Student: The target is a GNAT family N-acetyltransferase from Cyanophyceae, possibly one domain of it: MEETIRIRAINRQDWDRVLKGFEAQNMQQVLEVVRSDGQKAGTICESQDGKCYVNGHPETDYASLQAAATALMKGEAES

The starting nanobody is: QVQLQESGGGLVQPGGSLRLSCAASGTISNTNLTGWYRQAPGKERELVASILGNGIVAYAESVEGRFTISRDNVKNTLYLQMNSLKPEDTAMYYCRDSKTQSWGQGTQVTVSS

Predicted structure:
């Protein structure tokens, strides 16, 4: 039983509107995570120093976008 | 420590297929050999495919439906099946163990007519 998600880059011009708790100038990547049914699961981002986050949660950093995506897909239940 | 070695790259025509392998050695946890990245000349490295755990896999939108990530836990090997290859897929492909942040040396994939 396998769920495939899609990762989609968000255009730089939209970052100020999308990011919550982060400054766009401090980010180098902002990605939308989309579930197989087309619903947006959330947004993840990577700062210029290479730390990764779930959008809206600057208090918890991850070592990779993969780790942030994993937390997003299950992390609302963890918090 | 984890040591990673990619293989399976090569030169193929558009529409062709390749299967990449990433062998890991050393101590492995259940989710740590988990992703493929690629980097084309003059571009930043991008995530291509990843196994997130809990039965969830992720793909970059540009490769979804064409690439398939899988893992053989007996051989401790991560695979990337690449079908319907396009010139835009030309890049050095790396596997990554996200727990140790280890990279392999990469395997070159070149798609040209």

Tutor: Every structure here, and every rise, fall or lack of change in binding, is a computational estimate rather than a measurement.

Student: Numbering sequentially along each chain, the first mutation is Y59F in the binder's CDR2. Y59 rests against target T4 and forms backbone hydrogen bonds with I5 and I7. What happens?

Tutor: Computed binding is essentially unchanged, so we keep the starting design. F59 makes the same contacts, which suggests that the tyrosine hydroxyl adds little to this pairing with the target's strand.

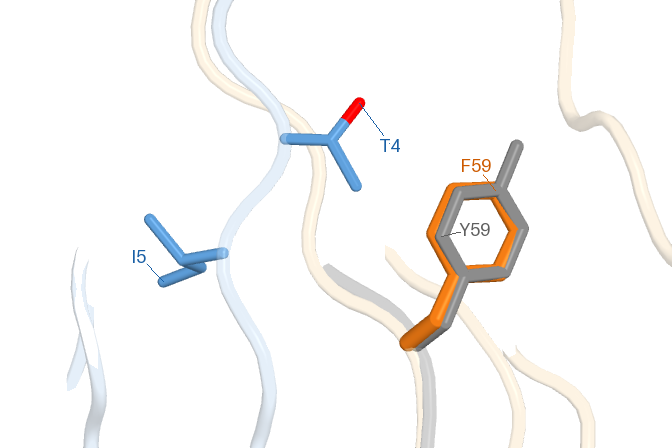
Y59F beside target T4 and I5, with the old side chain gray, the new one orange and target residues blue. Dashes in these pictures mark polar contacts in a single prediction; some don't hold up in repeat predictions, and the text doesn't count them.

Student: What about V57L, also in CDR2? V57 touches target E2 and T4, and its backbone pairs with E3 and I5.

Tutor: Computed binding stays about level, and the mutation is not kept. L57 preserves the backbone pairing and the E2 contact but leaves T4. Nearby contacts come and go, apparently with little net effect.

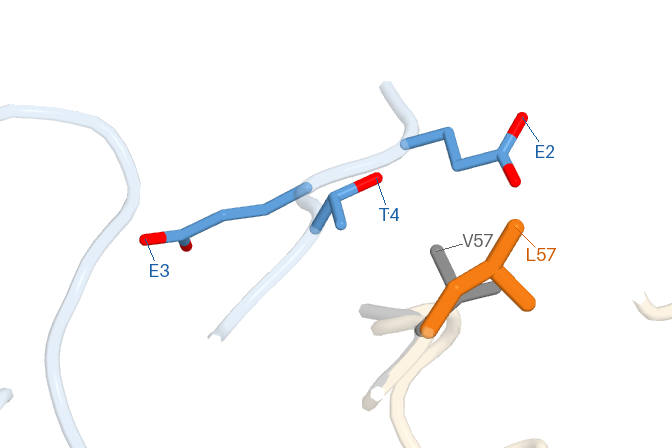
V57L with target E2, E3 and T4.

Student: In CDR3, S98 only grazes target S64 and Q66. How does S98D fare?

Tutor: Computed binding goes up, making this the best design so far. D98 hydrogen-bonds to S64 and Q66, and binder Y37 and L52 also settle against Q66. The carboxylate probably reaches polar partners at the start of the target's helix that serine could not engage well.

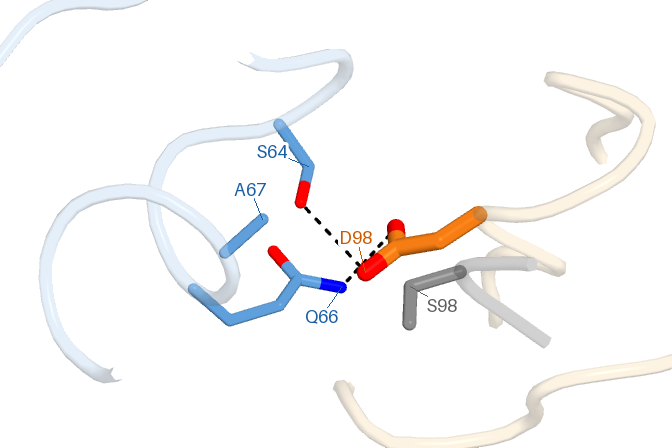
S98D with target S64, Q66 and A67.

Student: With D98 in place, the next mutation is G55S. This CDR2 glycine makes a backbone hydrogen bond with target E3.

Tutor: Computed binding goes down sharply, so G55 stays. The variant has no reliably predicted placement on the target, leaving no new contacts to interpret. The loop may need a backbone shape that glycine adopts most easily.

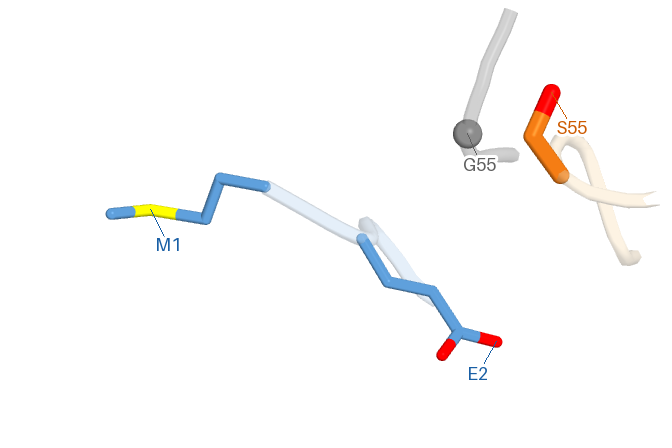
G55S near target M1 and E2, with the variant laid onto the earlier design's pose.

Student: Its neighbor I56 lies against target I5 and M73. What does I56S do?

Tutor: It sends computed binding down, and we retain I56. Serine touches E3 and hydrogen-bonds to its backbone, but gives up I5 and M73, while binder G55 loses its bond to E3. The new polar contact seems a poor trade for hydrophobic packing between the target's strand and helix.

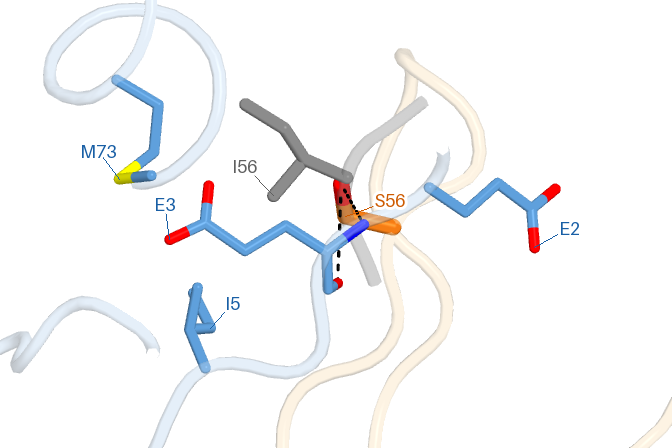
I56S with target E2, E3, I5 and M73.

Student: Next is V57W. In the best design so far, V57 touches target T4 and pairs with the backbone of E3 and I5.

Tutor: Up goes computed binding, and W57 is carried forward with D98. Tryptophan keeps the backbone pairing and lies against E2 instead of T4. Leucine also reached E2 without a predicted gain, so the broad ring may be what helps, though the contacts alone don't establish that.

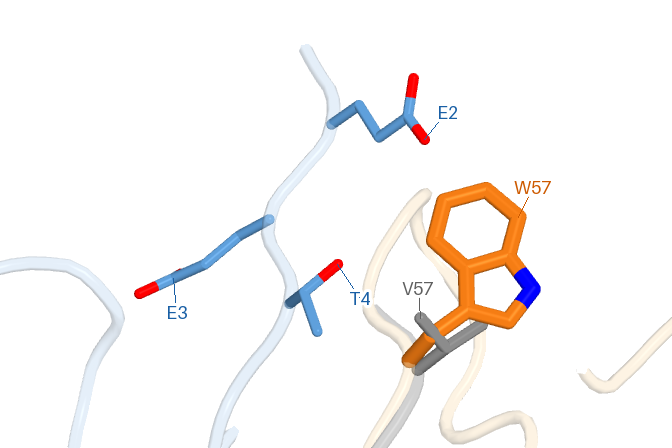
V57W with target E2, E3 and T4.

Student: In CDR1, T34 hydrogen-bonds to target Q66. What about T34N?

Tutor: Computed binding goes up, so N34 joins the best design so far. It also bonds to Q66. Binder Y37 now leans on Q66 and L47 on L65, although D98 loses its Q66 bond. The amide may meet Q66 in a geometry that lets the framework sit closer to the helix.

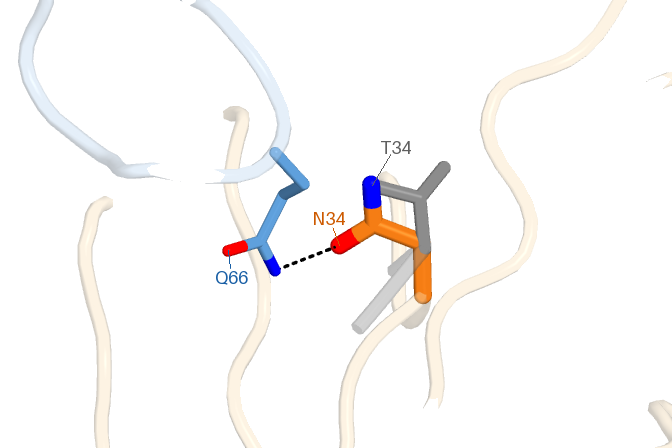
T34N with target Q66.

Student: D98 now hydrogen-bonds to target S64 and touches Q66. Suppose we make D98P.

Tutor: Computed binding goes far down, and D98 remains. Proline merely brushes A63 and S64, and binder Y37, R45 and L47 lose contacts with Q66, Q29 and L65, respectively. Its side chain cannot hydrogen-bond to S64, and its ring may also distort CDR3.

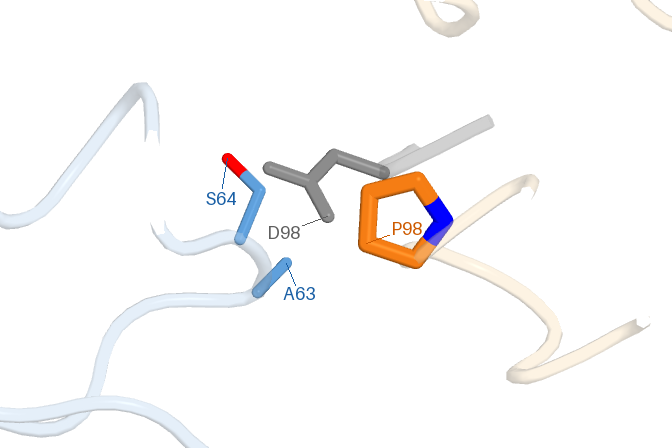
D98P near target A63 and S64, with the old binder laid onto the new pose.

Student: L52 in CDR2 sits against Q66 and A69 on the target's helix. How does L52Q compare?

Tutor: It takes computed binding down steeply, so we keep leucine. Q52 hydrogen-bonds to T70 and the backbone of Q66, but the A69 contact disappears, as does binder L47's contact with L65. A close nonpolar fit probably matters more here than added hydrogen bonds.

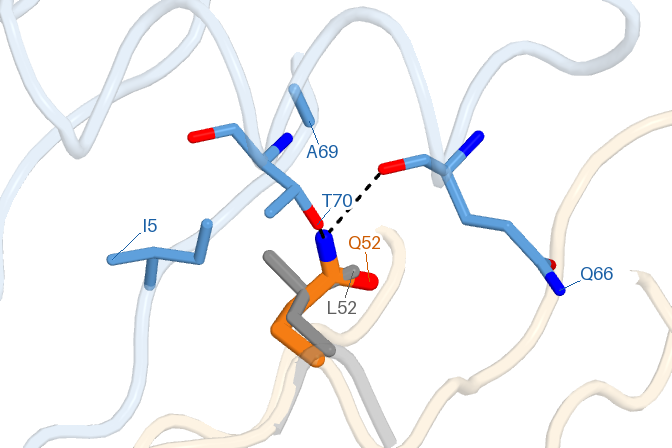
L52Q with target I5, Q66, A69 and T70.

Student: What if G55, with its backbone bond to target E3, is given a long, positive side chain by G55R?

Tutor: Computed binding goes down heavily, and the variant is set aside. The E3 bond survives and binder E64 gains a salt bridge to R6, but Y37, R45 and L47 lose contacts. Arginine finds no partner of its own and may shift how the whole binder sits.

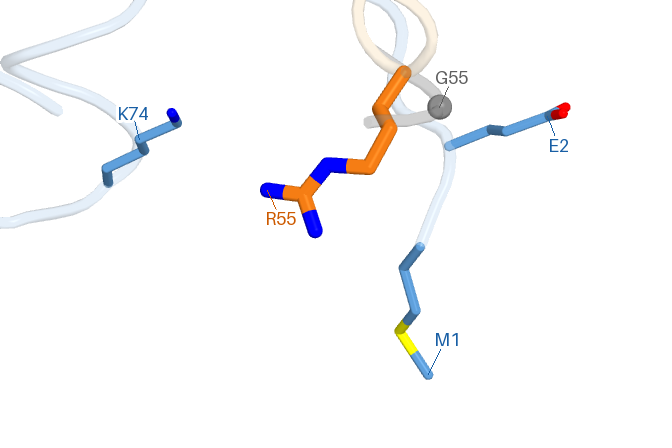
G55R with target M1, E2 and K74.

Student: G35 in CDR1 makes only glancing contact with target Q66. What comes of G35H?

Tutor: A large step down in computed binding, so G35 stays. Histidine makes no consistent target contact. Binder Y37 loses its hydrogen bond and packing with Q66, and R45 its backbone bond to Q29. There may be too little room for a side chain here.

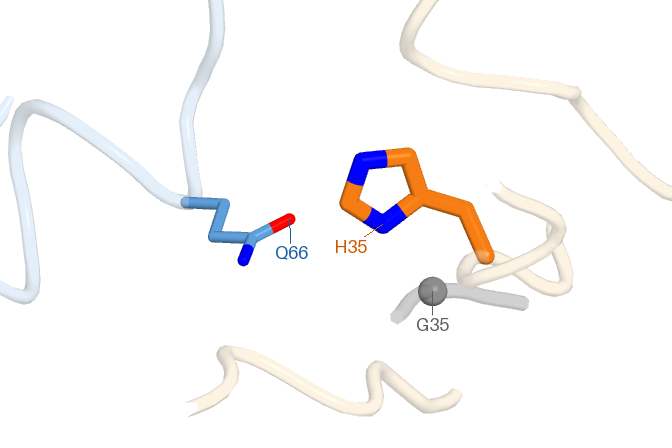
G35H with target Q66.

Student: W57 lies against target E2 and pairs with the backbone of E3 and I5. And W57K?

Tutor: Computed binding goes down a long way, and W57 is retained. Lysine keeps only the backbone bond to I5, forming no salt bridge with E2 or E3, and binder G55 loses its E3 bond too. Valine, leucine and tryptophan all preserved this position's pairing, so a hydrophobic side chain may help steady it.

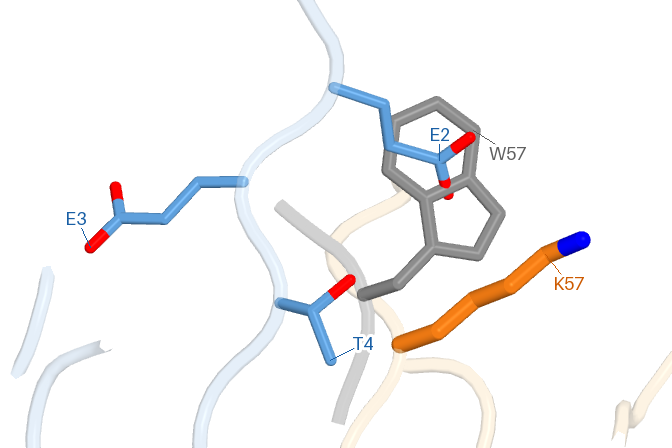
W57K with target E2, E3 and T4.

Student: L52I swaps the leucine touching target Q66 and A69 for its isomer. What is the result?

Tutor: Computed binding again goes down sharply, so L52 stays. Isoleucine touches T70 instead, and binder L47 moves from L65 to Q66. Hydrophobicity alone seems insufficient: isoleucine branches nearer the backbone and, like glutamine, misses A69.

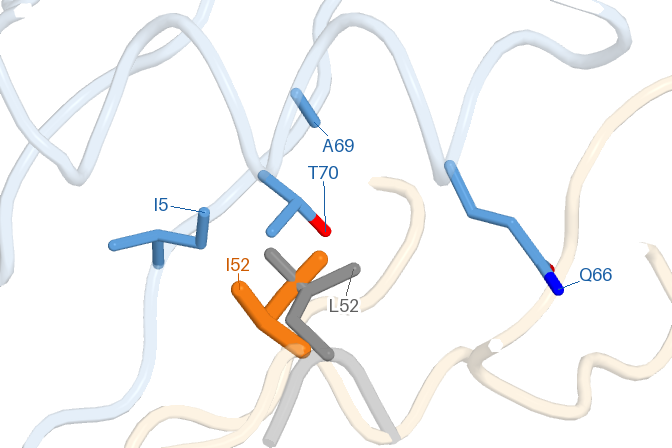
L52I with target I5, Q66, A69 and T70.

Student: How about G35P, at the glycine that skims target Q66?

Tutor: Computed binding goes far down, and we keep glycine. Proline does press against Q66, and binder E44 gains a salt bridge to R12. But as with histidine, Y37 lets go of Q66 and R45 of Q29. Filling this space probably disturbs the surrounding contacts, and proline may strain the backbone too.

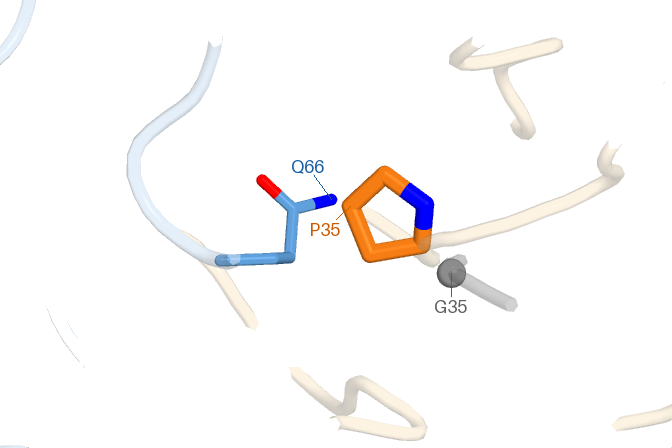
G35P with target Q66.

Student: G55D puts a negative charge on the residue whose backbone bonds to target E3. How does it do?

Tutor: Computed binding goes down markedly, so it is not carried forward. D55 keeps the E3 bond, touches E2 and even forms a salt bridge with K74. Those contacts don't explain the drop, but it fits the idea that the loop needs glycine's backbone freedom.

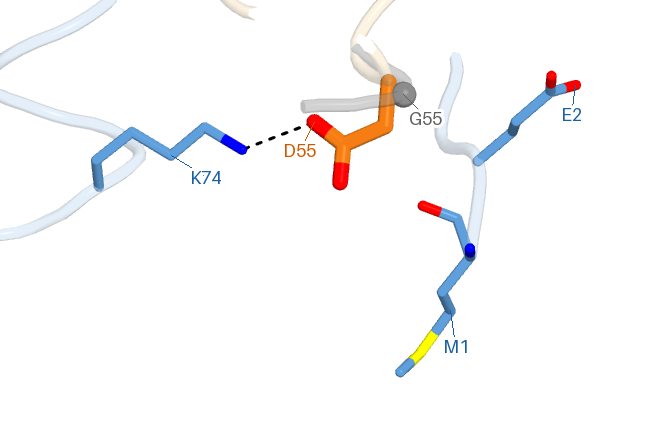
G55D with target M1, E2 and K74.

Student: A58 in CDR2 touches target I5 and I7. What does A58L give?

Tutor: Computed binding goes up, and this becomes the best design so far. L58 touches the same isoleucines, with no contact changes elsewhere. The larger side chain probably fills their hydrophobic patch more completely.

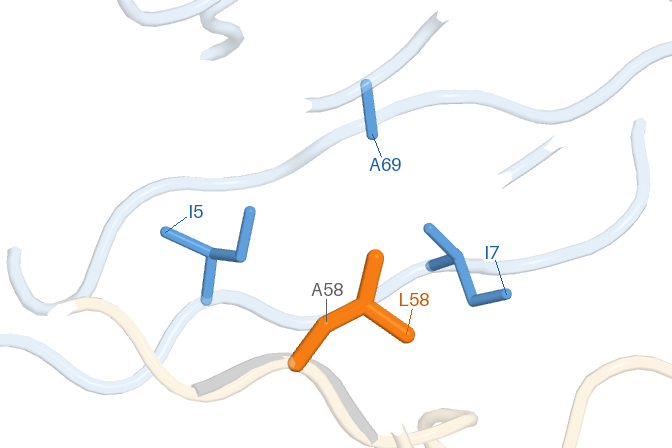
A58L with target I5, I7 and A69.

Student: Now L58D replaces that leucine, lying against target I5 and I7, with aspartate.

Tutor: Computed binding goes down drastically, so L58 remains. The prediction settles on no trustworthy bound arrangement. Burying a carboxylate against isoleucines would cost it its water without offering a polar partner, which is the likely trouble.

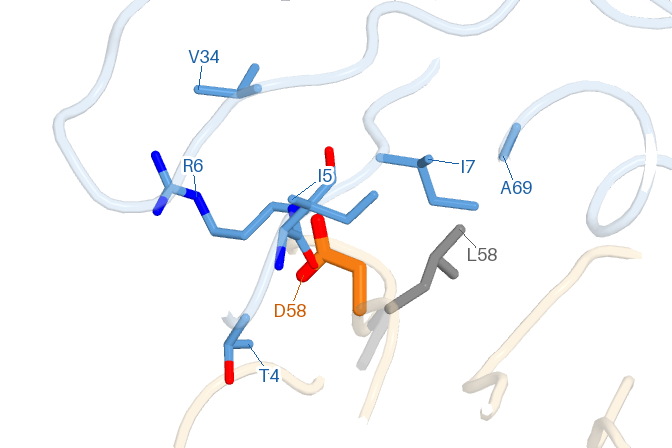
L58D near target T4, I5, R6, I7, V34 and A69, with the variant laid onto the earlier design's pose.

Student: And G55M, at the glycine bonded to the backbone of target E3?

Tutor: Computed binding goes down, though less than with the other replacements here, and G55 stays. Methionine keeps the E3 bond and touches E2, while binder D98 regains its bond to Q66. The contacts offer no clear cause, but small, charged and hydrophobic replacements all fall short, pointing toward glycine's backbone geometry.

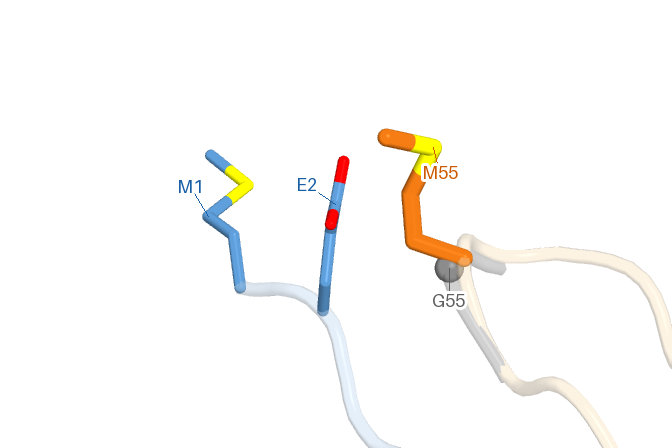
G55M with target M1 and E2.

Student: Which design is best overall?

Tutor: The one carrying T34N, V57W, A58L and S98D. Its computed binding is far above the start's, and its interface is predicted with confidence. Its sequence is: QVQLQESGGGLVQPGGSLRLSCAASGTISNTNLNGWYRQAPGKERELVASILGNGIWLYAESVEGRFTISRDNVKNTLYLQMNSLKPEDTAMYYCRDDKTQSWGQGTQVTVSS

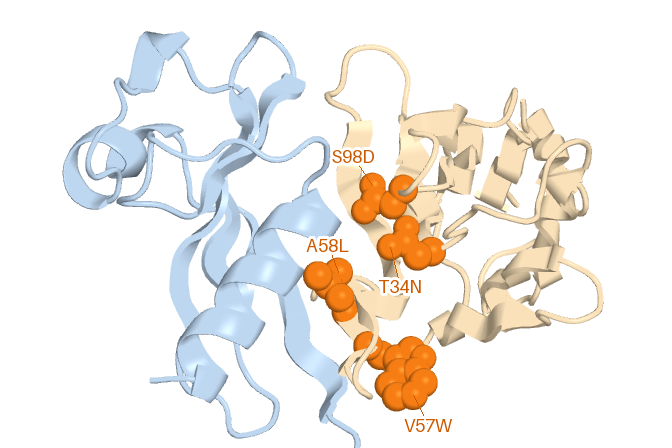
The final complex, with the target pale blue, the binder pale orange and side chains that differ from the start as orange spheres.

Student: So what does this target want from a binder?

Tutor: The predictions favor backbone pairing with the target's strand at E3, I5 and I7, supplied by binder G55, W57, Y59 and E61. Along it, they favor glycine at 55, a broad aromatic at 57, and hydrophobic side chains at 56 and 58 to cover target I5, I7 and M73. Tyrosine and phenylalanine serve about equally at 59. Binder E61 also forms salt bridges with target R6 and R8, though no variant tests their value.

On the helix, the modelled interface centers on target Q66, which hydrogen-bonds with binder N34 and Y37 and touches L47 and L52. The predictions favor asparagine at 34, glycine at 35, leucine at 52 to meet target A69, and aspartate at 98 to bond with target S64.

They disfavor replacing either of those glycines, serine at 56, lysine at 57, aspartate at 58, proline at 98, and glutamine or even isoleucine at 52. In these variants, a new hydrogen bond or salt bridge does not rescue computed binding when the backbone shape or hydrophobic fit appears to suffer.